# Editing a nanobody against a MoaD/ThiS family protein

Target, a MoaD/ThiS family protein from Planctomycetota: MKMQDHVKTVLKNDSQPDLGCGTLVVNLFAGLAEVAGTRQIQLDWKSGTAEVLRIQLGQICPSIVKLLSLSAIAIEHEVVDDTMLVCEGAEVNVFPPVSGG

Starting nanobody: QVQLQESGGGLVQAGDSLRLSCTTSGSISSINYSGWFRQAPGEEREFGASILGDGITYYADSVKGRFTISRDNAKNTVYLQMNSLKAEDTAVYYCAALVDIDEDGGVSRLYWGQGTQVTVSS

Structure prediction before any mutation:
């Protein structure tokens, strides 16, 4: 068992839109979408950690910064921590906390 | 296809004012966010100012009180009025816009301009 397999980002391409090289698709759910005024943001992206992505999202959508700081970032149904590398072409889902959370 | 074009950069002296413009062209349904970022040599691109679709503005501390962002929706143009310029304001200035690309709503794409150089000499 080798831990190096955990460094690779899981990327499932079969159903992803054709966004061209260097693009990321970010889906915003629930209150994030309402406050941002959009449910999906497409942006130029080569690579970076989920932390960098969170920072960039807050810079382009200042209204969501507080809720975003409490939100989970997921790739392919799997929640990732902020140190996880996000590669171009990934489909990213951002979920705010549920009520009571 | 959406394109952003900056203009108004140049060489000025400390204390001068300068107004940057950013015109968005192409197939535009609505713009949710317009902003200005800047990048000095050897530094990362940093946030400067933004204006949201509802007109609310945000500014970085380093420019607050000196820079003013405004928008002319009829011209799809965003302005950055820069007053009391300092040598530290020397950078390439980039505009960015978050533009709706889906007629059903809810899908937006972030576009960047090519950048315009602002150089402030003492």
């Amino acid at each position: 068992m080798k831990m190096q397999d955990h460094v690779k980002t899981v990327l499932k391409n079969d159903s992803q839109p054709d966004l061209g090289c260097g693009t990321l698709v970010v889906n915003l759910f629930a209150g994030l979408a309402e406050v941002a005024g959009t449910r999906q943001i497409q942006l130029d992206w080569k690579s970076g950690t989920a932390e960098v992505l969170r920072i960039q999202l807050g810079q382009i959508c200042p209204s969501i910064v507080k809720l975003l700081s409490l939100s989970a970032i997921a790739i392919e149904h799997e929640v990732v921590d902020d140190t996880m590398l996000v590669c171009e072409g990934a489909e990213v889902n951002v979920f705010p906390p549920v009520s009571g959370g | 296809q959406v394109q952003l074009q900056e203009s108004g950069g140049g060489l000025v002296q400390a204390g001068d004012s300068l107004r940057l413009s950013c015109t968005t062209s192409g197939s535009i349904s609505s713009i949710n966010y317009s902003g200005w970022f800047r990048q000095a040599p050897g530094e990362e691109r940093e946030f400067g100012a933004s204006i949201l679709g509802d007109g609310i503005t945000y500014y970085a501390d380093s420019v607050k009180g000196r820079f003013t962002i405004s928008r002319d929706n009829a011209k799809n143009t965003v302005y950055l009025q820069m007053n009391s310029l300092k040598a530290e304001d020397t950078a390439v200035y980039y505009c960015a816009a978050l533009v709706d690309i889906d007629e059903d709503g809810g899908v937006s794409r972030l576009y960047w301009g090519q950048g315009t150089q602002v150089t402030v000499s003492s």

Residues are numbered sequentially along each chain, without an antibody numbering scheme. All structures and binding effects here are computed, not measured.

The site has two parts. The nanobody's CDR3 pairs backbone to backbone with a target loop (Thr38, Arg39) and the strand that follows (Gln40 to Asp44). Nearby, binder Tyr33, Phe37 and Tyr58 meet a helical patch formed by target Gln59, Ile60 and Pro62.

Each mutant is made from, and compared with, the best design so far, called the template.

## V107I and R109D

What do V107I and R109D do in CDR3? They are predicted to be severely damaging. In the template, Val107 rests against target Gln40 and Gln42, and Arg109 forms a salt bridge with target Asp44. The mutant cannot be placed reliably. Aspartate facing aspartate suggests repulsion, although the edits are not separated.

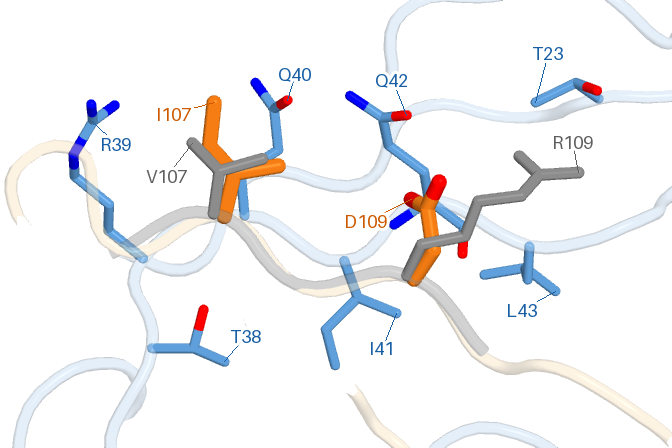
R109D and V107I overlaid on the template's pose near target Gln40, Ile41 and Gln42, with old side chains gray, new ones orange and target residues blue. Here and below, any dashes link polar atoms that lie close in one sampled model; the text goes by what most predictions agree on, which may be fewer bonds.

## L98I, G105F and S108T

How does CDR3 take L98I, G105F and S108T? The mutant scores far below the template, with no dependable pose. Originally, Leu98 touches target Ile41, Gly105 grazes Arg39, and Ser108 hydrogen-bonds to Thr38. New branching or bulk could crowd the interface, but no single edit can be blamed.

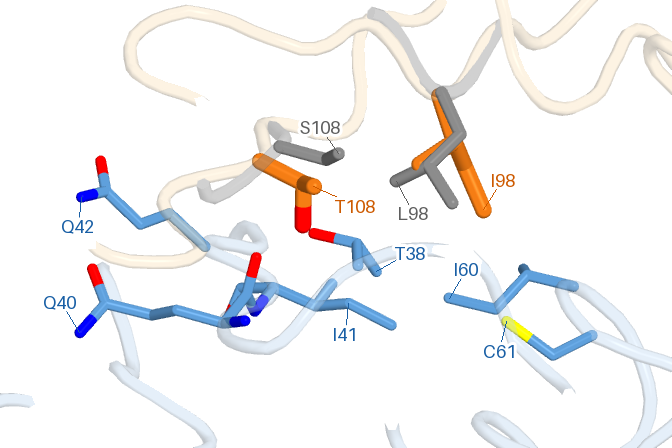
S108T and L98I overlaid on the template's pose near target Thr38, Gln40 and Ile41.

## S50L, L98Y and D102S

What happens with S50L in CDR2 plus L98Y and D102S in CDR3? Predicted binding is much worse, and the pose becomes uncertain. Ser50 only brushes target Pro62 and Asp102 has no lasting contact, so replacing Leu98 beside target Ile41 is a plausible but unproven cause.

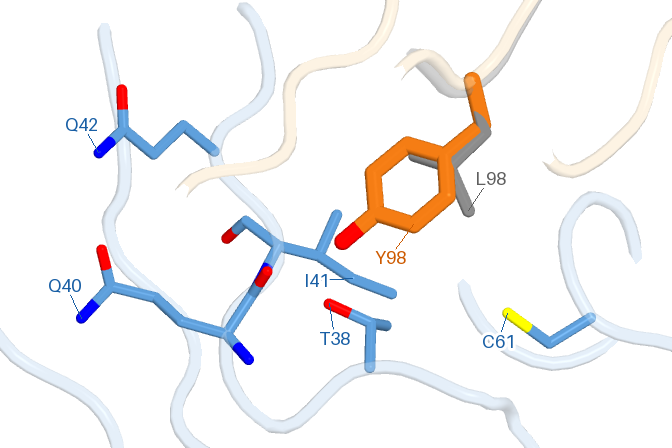
L98Y overlaid on the template's pose near target Ile41 and Cys61.

## S108A

What follows from S108A in CDR3? It is predicted to be beneficial. Alanine gives up serine's hydrogen bond and packing with target Thr38 but keeps the backbone bonds to Gln40 and Gln42. The hydroxyl may not have repaid the cost of leaving water. This mutant becomes the template.

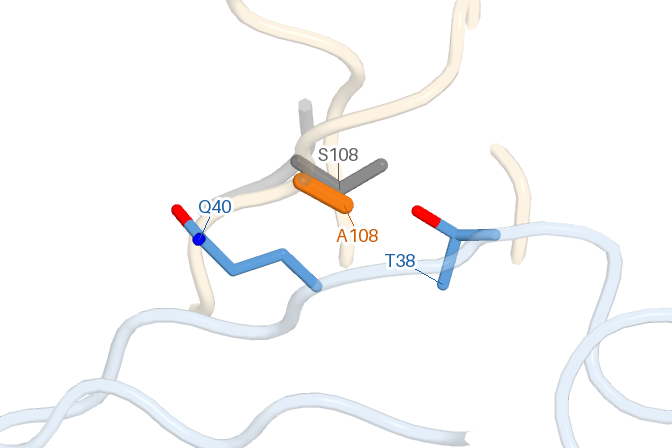
S108A near target Thr38 and Gln40, with the old binder overlaid on the new pose.

## L98Y

How does L98Y fare alone? It is predicted to be strongly deleterious. Leucine offers target Ile41 a hydrophobic partner, whereas tyrosine yields no reliable pose. Its rigid ring probably does not fit, which could also account for the earlier mutant containing it.

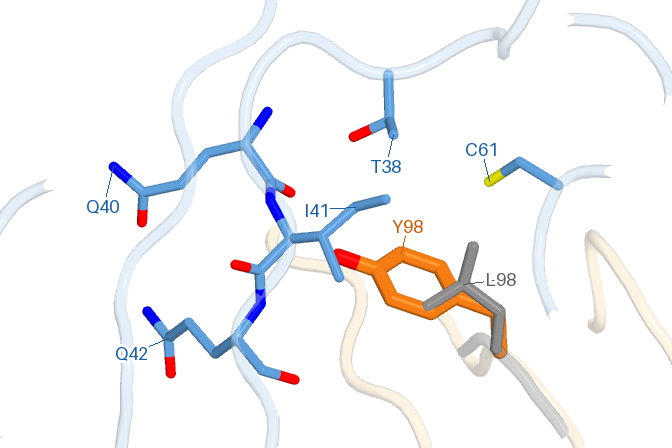
L98Y overlaid on the template's pose beside target Gln40, Ile41 and Gln42.

## Y58Q and L98S

What about Y58Q in CDR2 with L98S? The modelled interaction gets much weaker, and no convincing complex emerges. Tyr58 normally lies against target Pro62, and Leu98 against Ile41. Smaller, polar replacements probably cover these nonpolar surfaces poorly, though their separate effects are unknown.

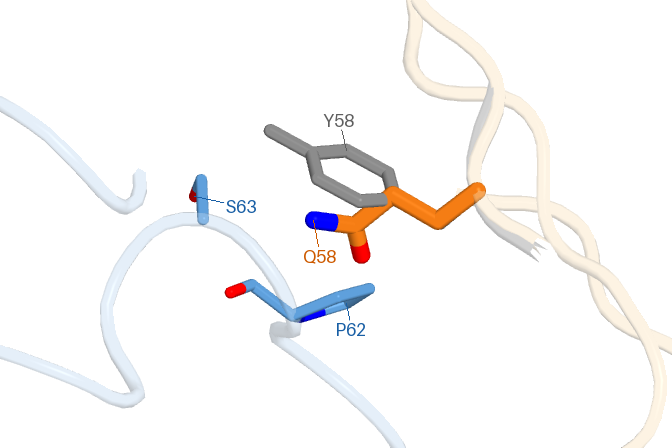
Y58Q overlaid on the template's pose near target Pro62 and Ser63.

## L98V

What does L98V do? The mutant is predicted to bind worse. Valine touches target Ile60 instead of Ile41. It is still hydrophobic but one carbon shorter, so leucine's reach and shape seem to matter.

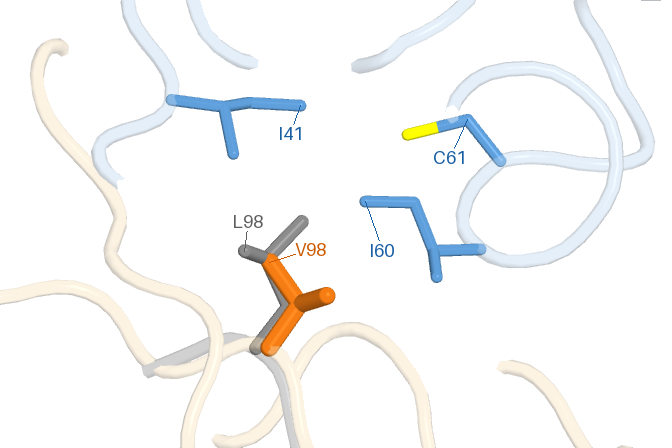
L98V near target Ile41, Ile60 and Cys61.

## Y58H

How does Y58H compare? It scores below the template. Histidine still meets target Pro62, so the contacts alone do not explain the drop. Aromatic rings stack well on proline, and a smaller, more polar ring may do so less effectively.

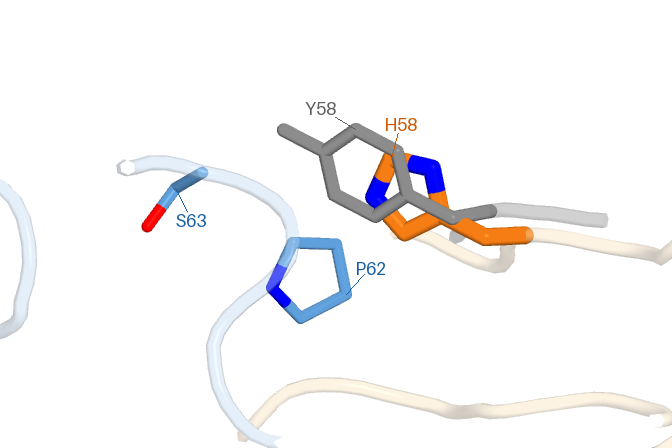
Y58H beside target Pro62 and Ser63.

## N32G

What is the effect of N32G in CDR1? It is predicted to be deleterious. Neither residue holds a contact with the target, so the interface offers no explanation. Glycine might make the loop too flexible.

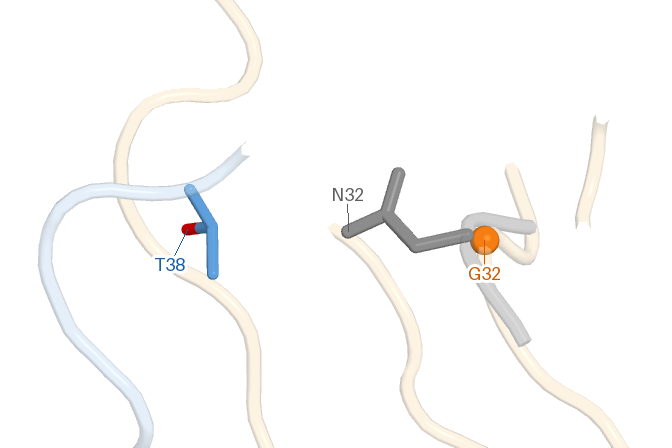
N32G near target Thr38.

## I101L

What does I101L change in CDR3? It is predicted to be neutral, and the template stays. Both isomers merely skim target Gln42, so their different branching probably matters little.

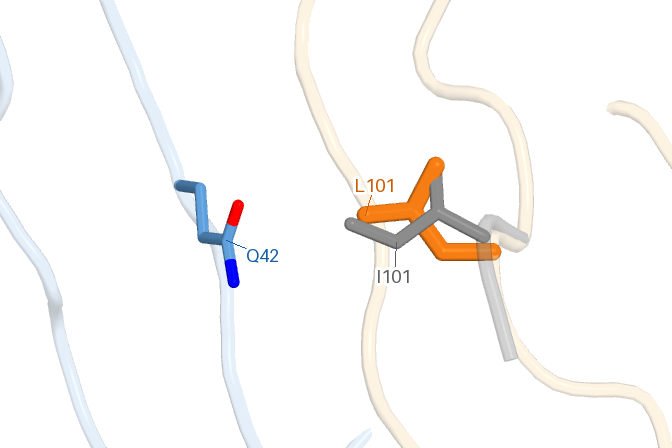
I101L near target Gln42.

## A108Y and R109L

How do the neighbouring edits A108Y and R109L fare? The mutant is predicted to bind far worse, and its placement is unreliable. Tyrosine adds a large ring where the binder's backbone pairs with target Gln40 and Gln42, while leucine cannot form the salt bridge to Asp44. Either could be responsible.

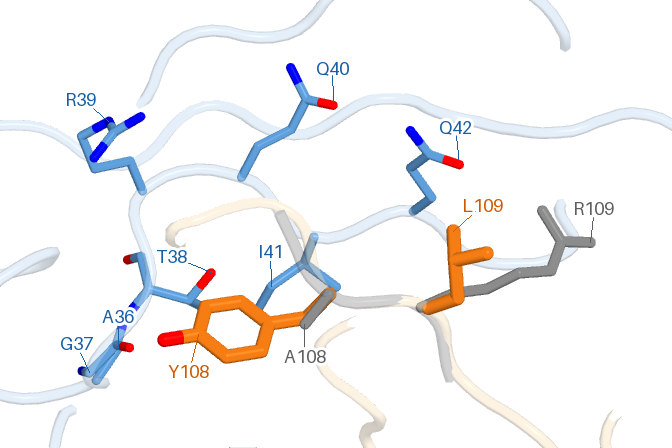
A108Y and R109L overlaid on the template's pose along target Thr38 to Gln42.

## N32K and T57L

What comes of N32K in CDR1 with T57L in CDR2? The modelled interaction gets stronger. Unlike asparagine, the long lysine reaches the target loop, hydrogen-bonding to the backbone of Gly37 and leaning on Thr38. Position 57 has no persistent contact before or after. Lysine is the likelier contributor, but it is not tested alone. Both edits enter the template.

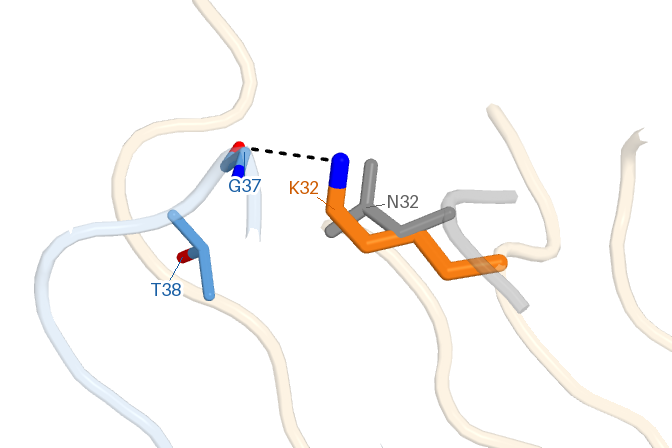
N32K near target Gly37 and Thr38.

## Y33V, V99I and L110V

What do Y33V in CDR1 and V99I and L110V in CDR3 do together? They are predicted to be advantageous. Tyr33 lay against target Gln59 and Ile60, whereas Val33 only brushes Ile60 and Pro62. Val110 keeps leucine's backbone bond to Gln42 and its contacts with Leu43 and Ile60. Position 99 remains without a regular partner.

Elsewhere, framework Phe37 and Trp112 gain contact with target Ile60, while a salt bridge that the template makes between binder Asp102 and target Arg39 disappears. Smaller side chains may let the framework settle closer, but credit cannot be divided. All three edits are carried forward.

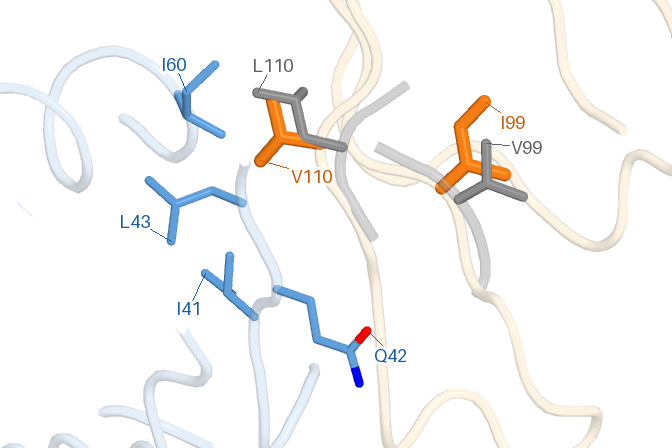
L110V and V99I near target Ile41, Gln42, Leu43 and Ile60.

## Y58R, I101L and R109F

How does the template respond to Y58R, I101L and R109F? The mutant scores far below it. Arg58 still meets target Pro62, and Leu101 slips away from Gln42. Phe109 keeps contact with Gln42 but has no charge to pair with Asp44. Since I101L was neutral earlier, suspicion falls on the lost salt bridge and the lost tyrosine ring.

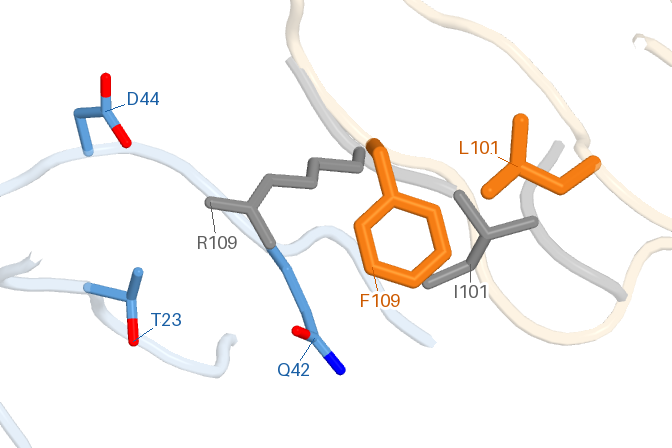
R109F and I101L near target Thr23, Gln42 and Asp44.

## D100S

What does D100S do in CDR3? It is predicted to be tolerated, with no clear gain. Neither side chain engages the target consistently. Binder Lys32 loses its packing against target Gly37 and Thr38 at no evident cost. The template is unchanged.

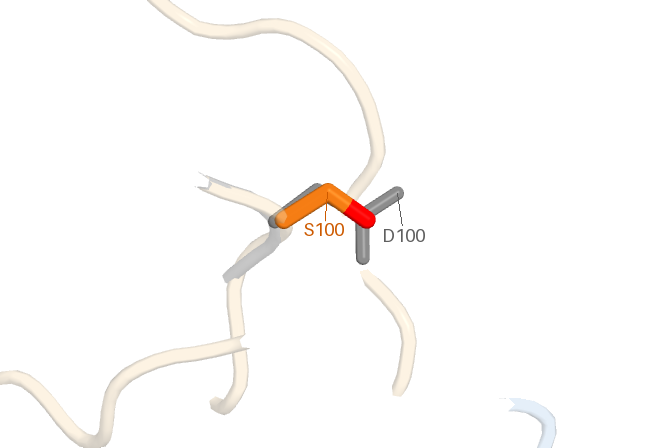
D100S, with no target residue close enough to be drawn.

## A108D

What is the effect of A108D? It is predicted to be highly damaging. Like alanine in this template, aspartate touches target Thr38 and keeps the backbone bonds to Gln40 and Gln42. Lys32 again loses its packing, but that seemed harmless with D100S. A likelier cause is the cost of partly burying a negative charge without a partner.

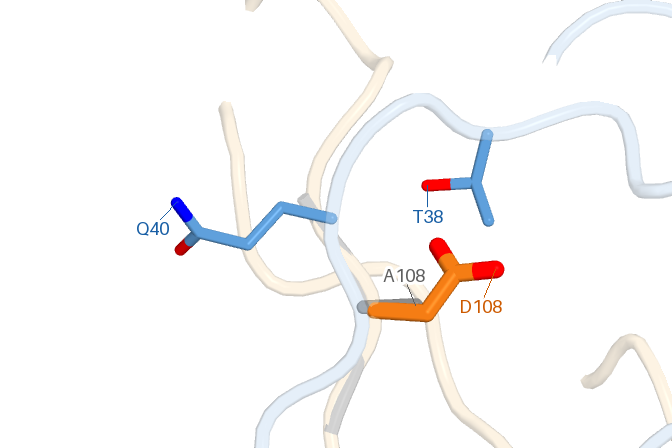
A108D near target Thr38 and Gln40.

## S50G and R109T

How do S50G and R109T work out? Predicted binding is much weaker. Gly50 drops serine's faint contact with target Pro62. Thr109 hydrogen-bonds to the backbone of Gln42, but the Asp44 salt bridge is gone. Binder Phe37 and Val110 also lose contact with target Ile60 and Leu43, respectively. The new bond apparently cannot offset these losses, though neither edit is isolated.

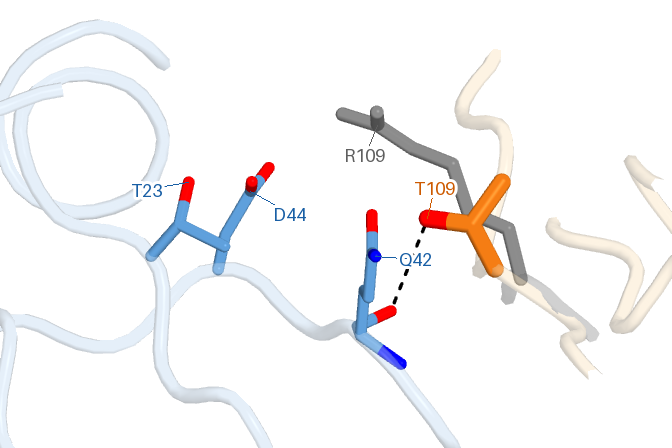
R109T near target Thr23, Gln42 and Asp44.

## G106A and V107I

What happens with G106A and V107I in CDR3? The pair is predicted to be neutral and is not kept. Ala106 preserves the backbone bonds to target Thr38, Arg39 and Gln40, and Ile107 rests on Gln40 and Gln42 as valine does. This tolerance points to R109D as the likelier problem in the first mutant.

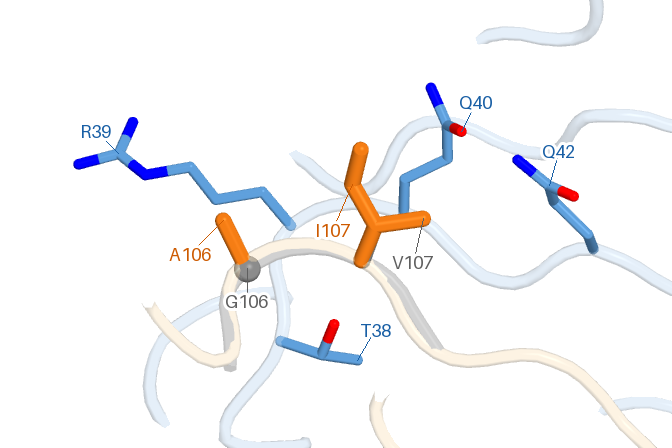
G106A and V107I near target Thr38, Arg39, Gln40 and Gln42.

## G105N, G106D and A108H

How does CDR3 take G105N, G106D and A108H? The mutant scores level with the template and is not adopted. Asn105 loses glycine's backbone bond to target Thr38. Asp106 keeps its backbone bonds and adds contact with Thr38 and Arg39, while His108 retains the strand pairing and hydrogen-bonds to Thr38. Gains and losses may cancel. Histidine's fit here suggests that size alone does not govern position 108.

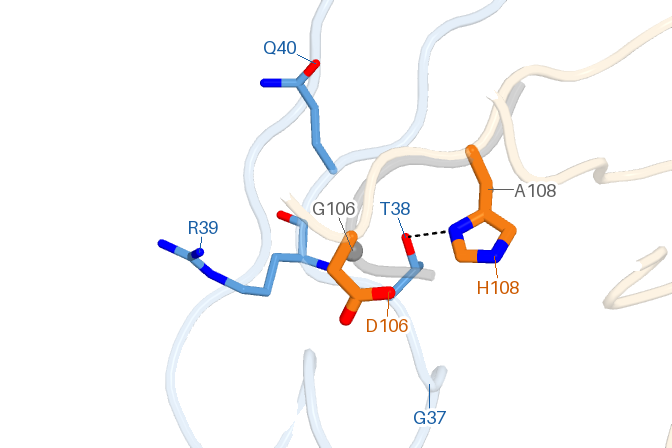
A108H and G106D along target Gly37 to Gln40.

## The resulting design

The best design carries N32K, Y33V, T57L, V99I, S108A and L110V. It is predicted to bind far better than the starting nanobody, and its interface is modelled with confidence.

Final sequence: QVQLQESGGGLVQAGDSLRLSCTTSGSISSIKVSGWFRQAPGEEREFGASILGDGILYYADSVKGRFTISRDNAKNTVYLQMNSLKAEDTAVYYCAALIDIDEDGGVARVYWGQGTQVTVSS

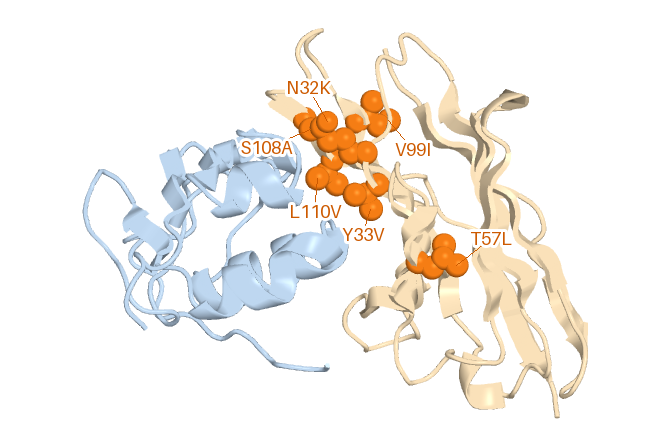
The whole final complex, with the target pale blue, the binder pale orange and the side chains that differ from the start as orange spheres.

## What this target wants

The predictions favor a CDR3 whose backbone, at positions 106, 108 and 110, pairs with target Arg39, Gln40 and Gln42. Alanine is preferred over serine at binder position 108, and aspartate is best avoided there. Arg109 is worth keeping opposite target Asp44: every mutant replacing it scores far lower, although each carries other edits.

They also favor well-fitted nonpolar contacts. Binder Leu98 suits target Ile41, where valine seems too short and tyrosine too bulky. Tyr58 suits target Pro62 better than histidine does. Valines at 33 and 110, introduced together with Ile99, accompany a fit in which Val110, Phe37 and Trp112 gather around target Ile60.

At the edge, the models support lysine at binder position 32, introduced with Leu57 and reaching target Gly37, and disfavor glycine there. Positions 100, 101, 106 and 107 accept some variation with no predicted gain.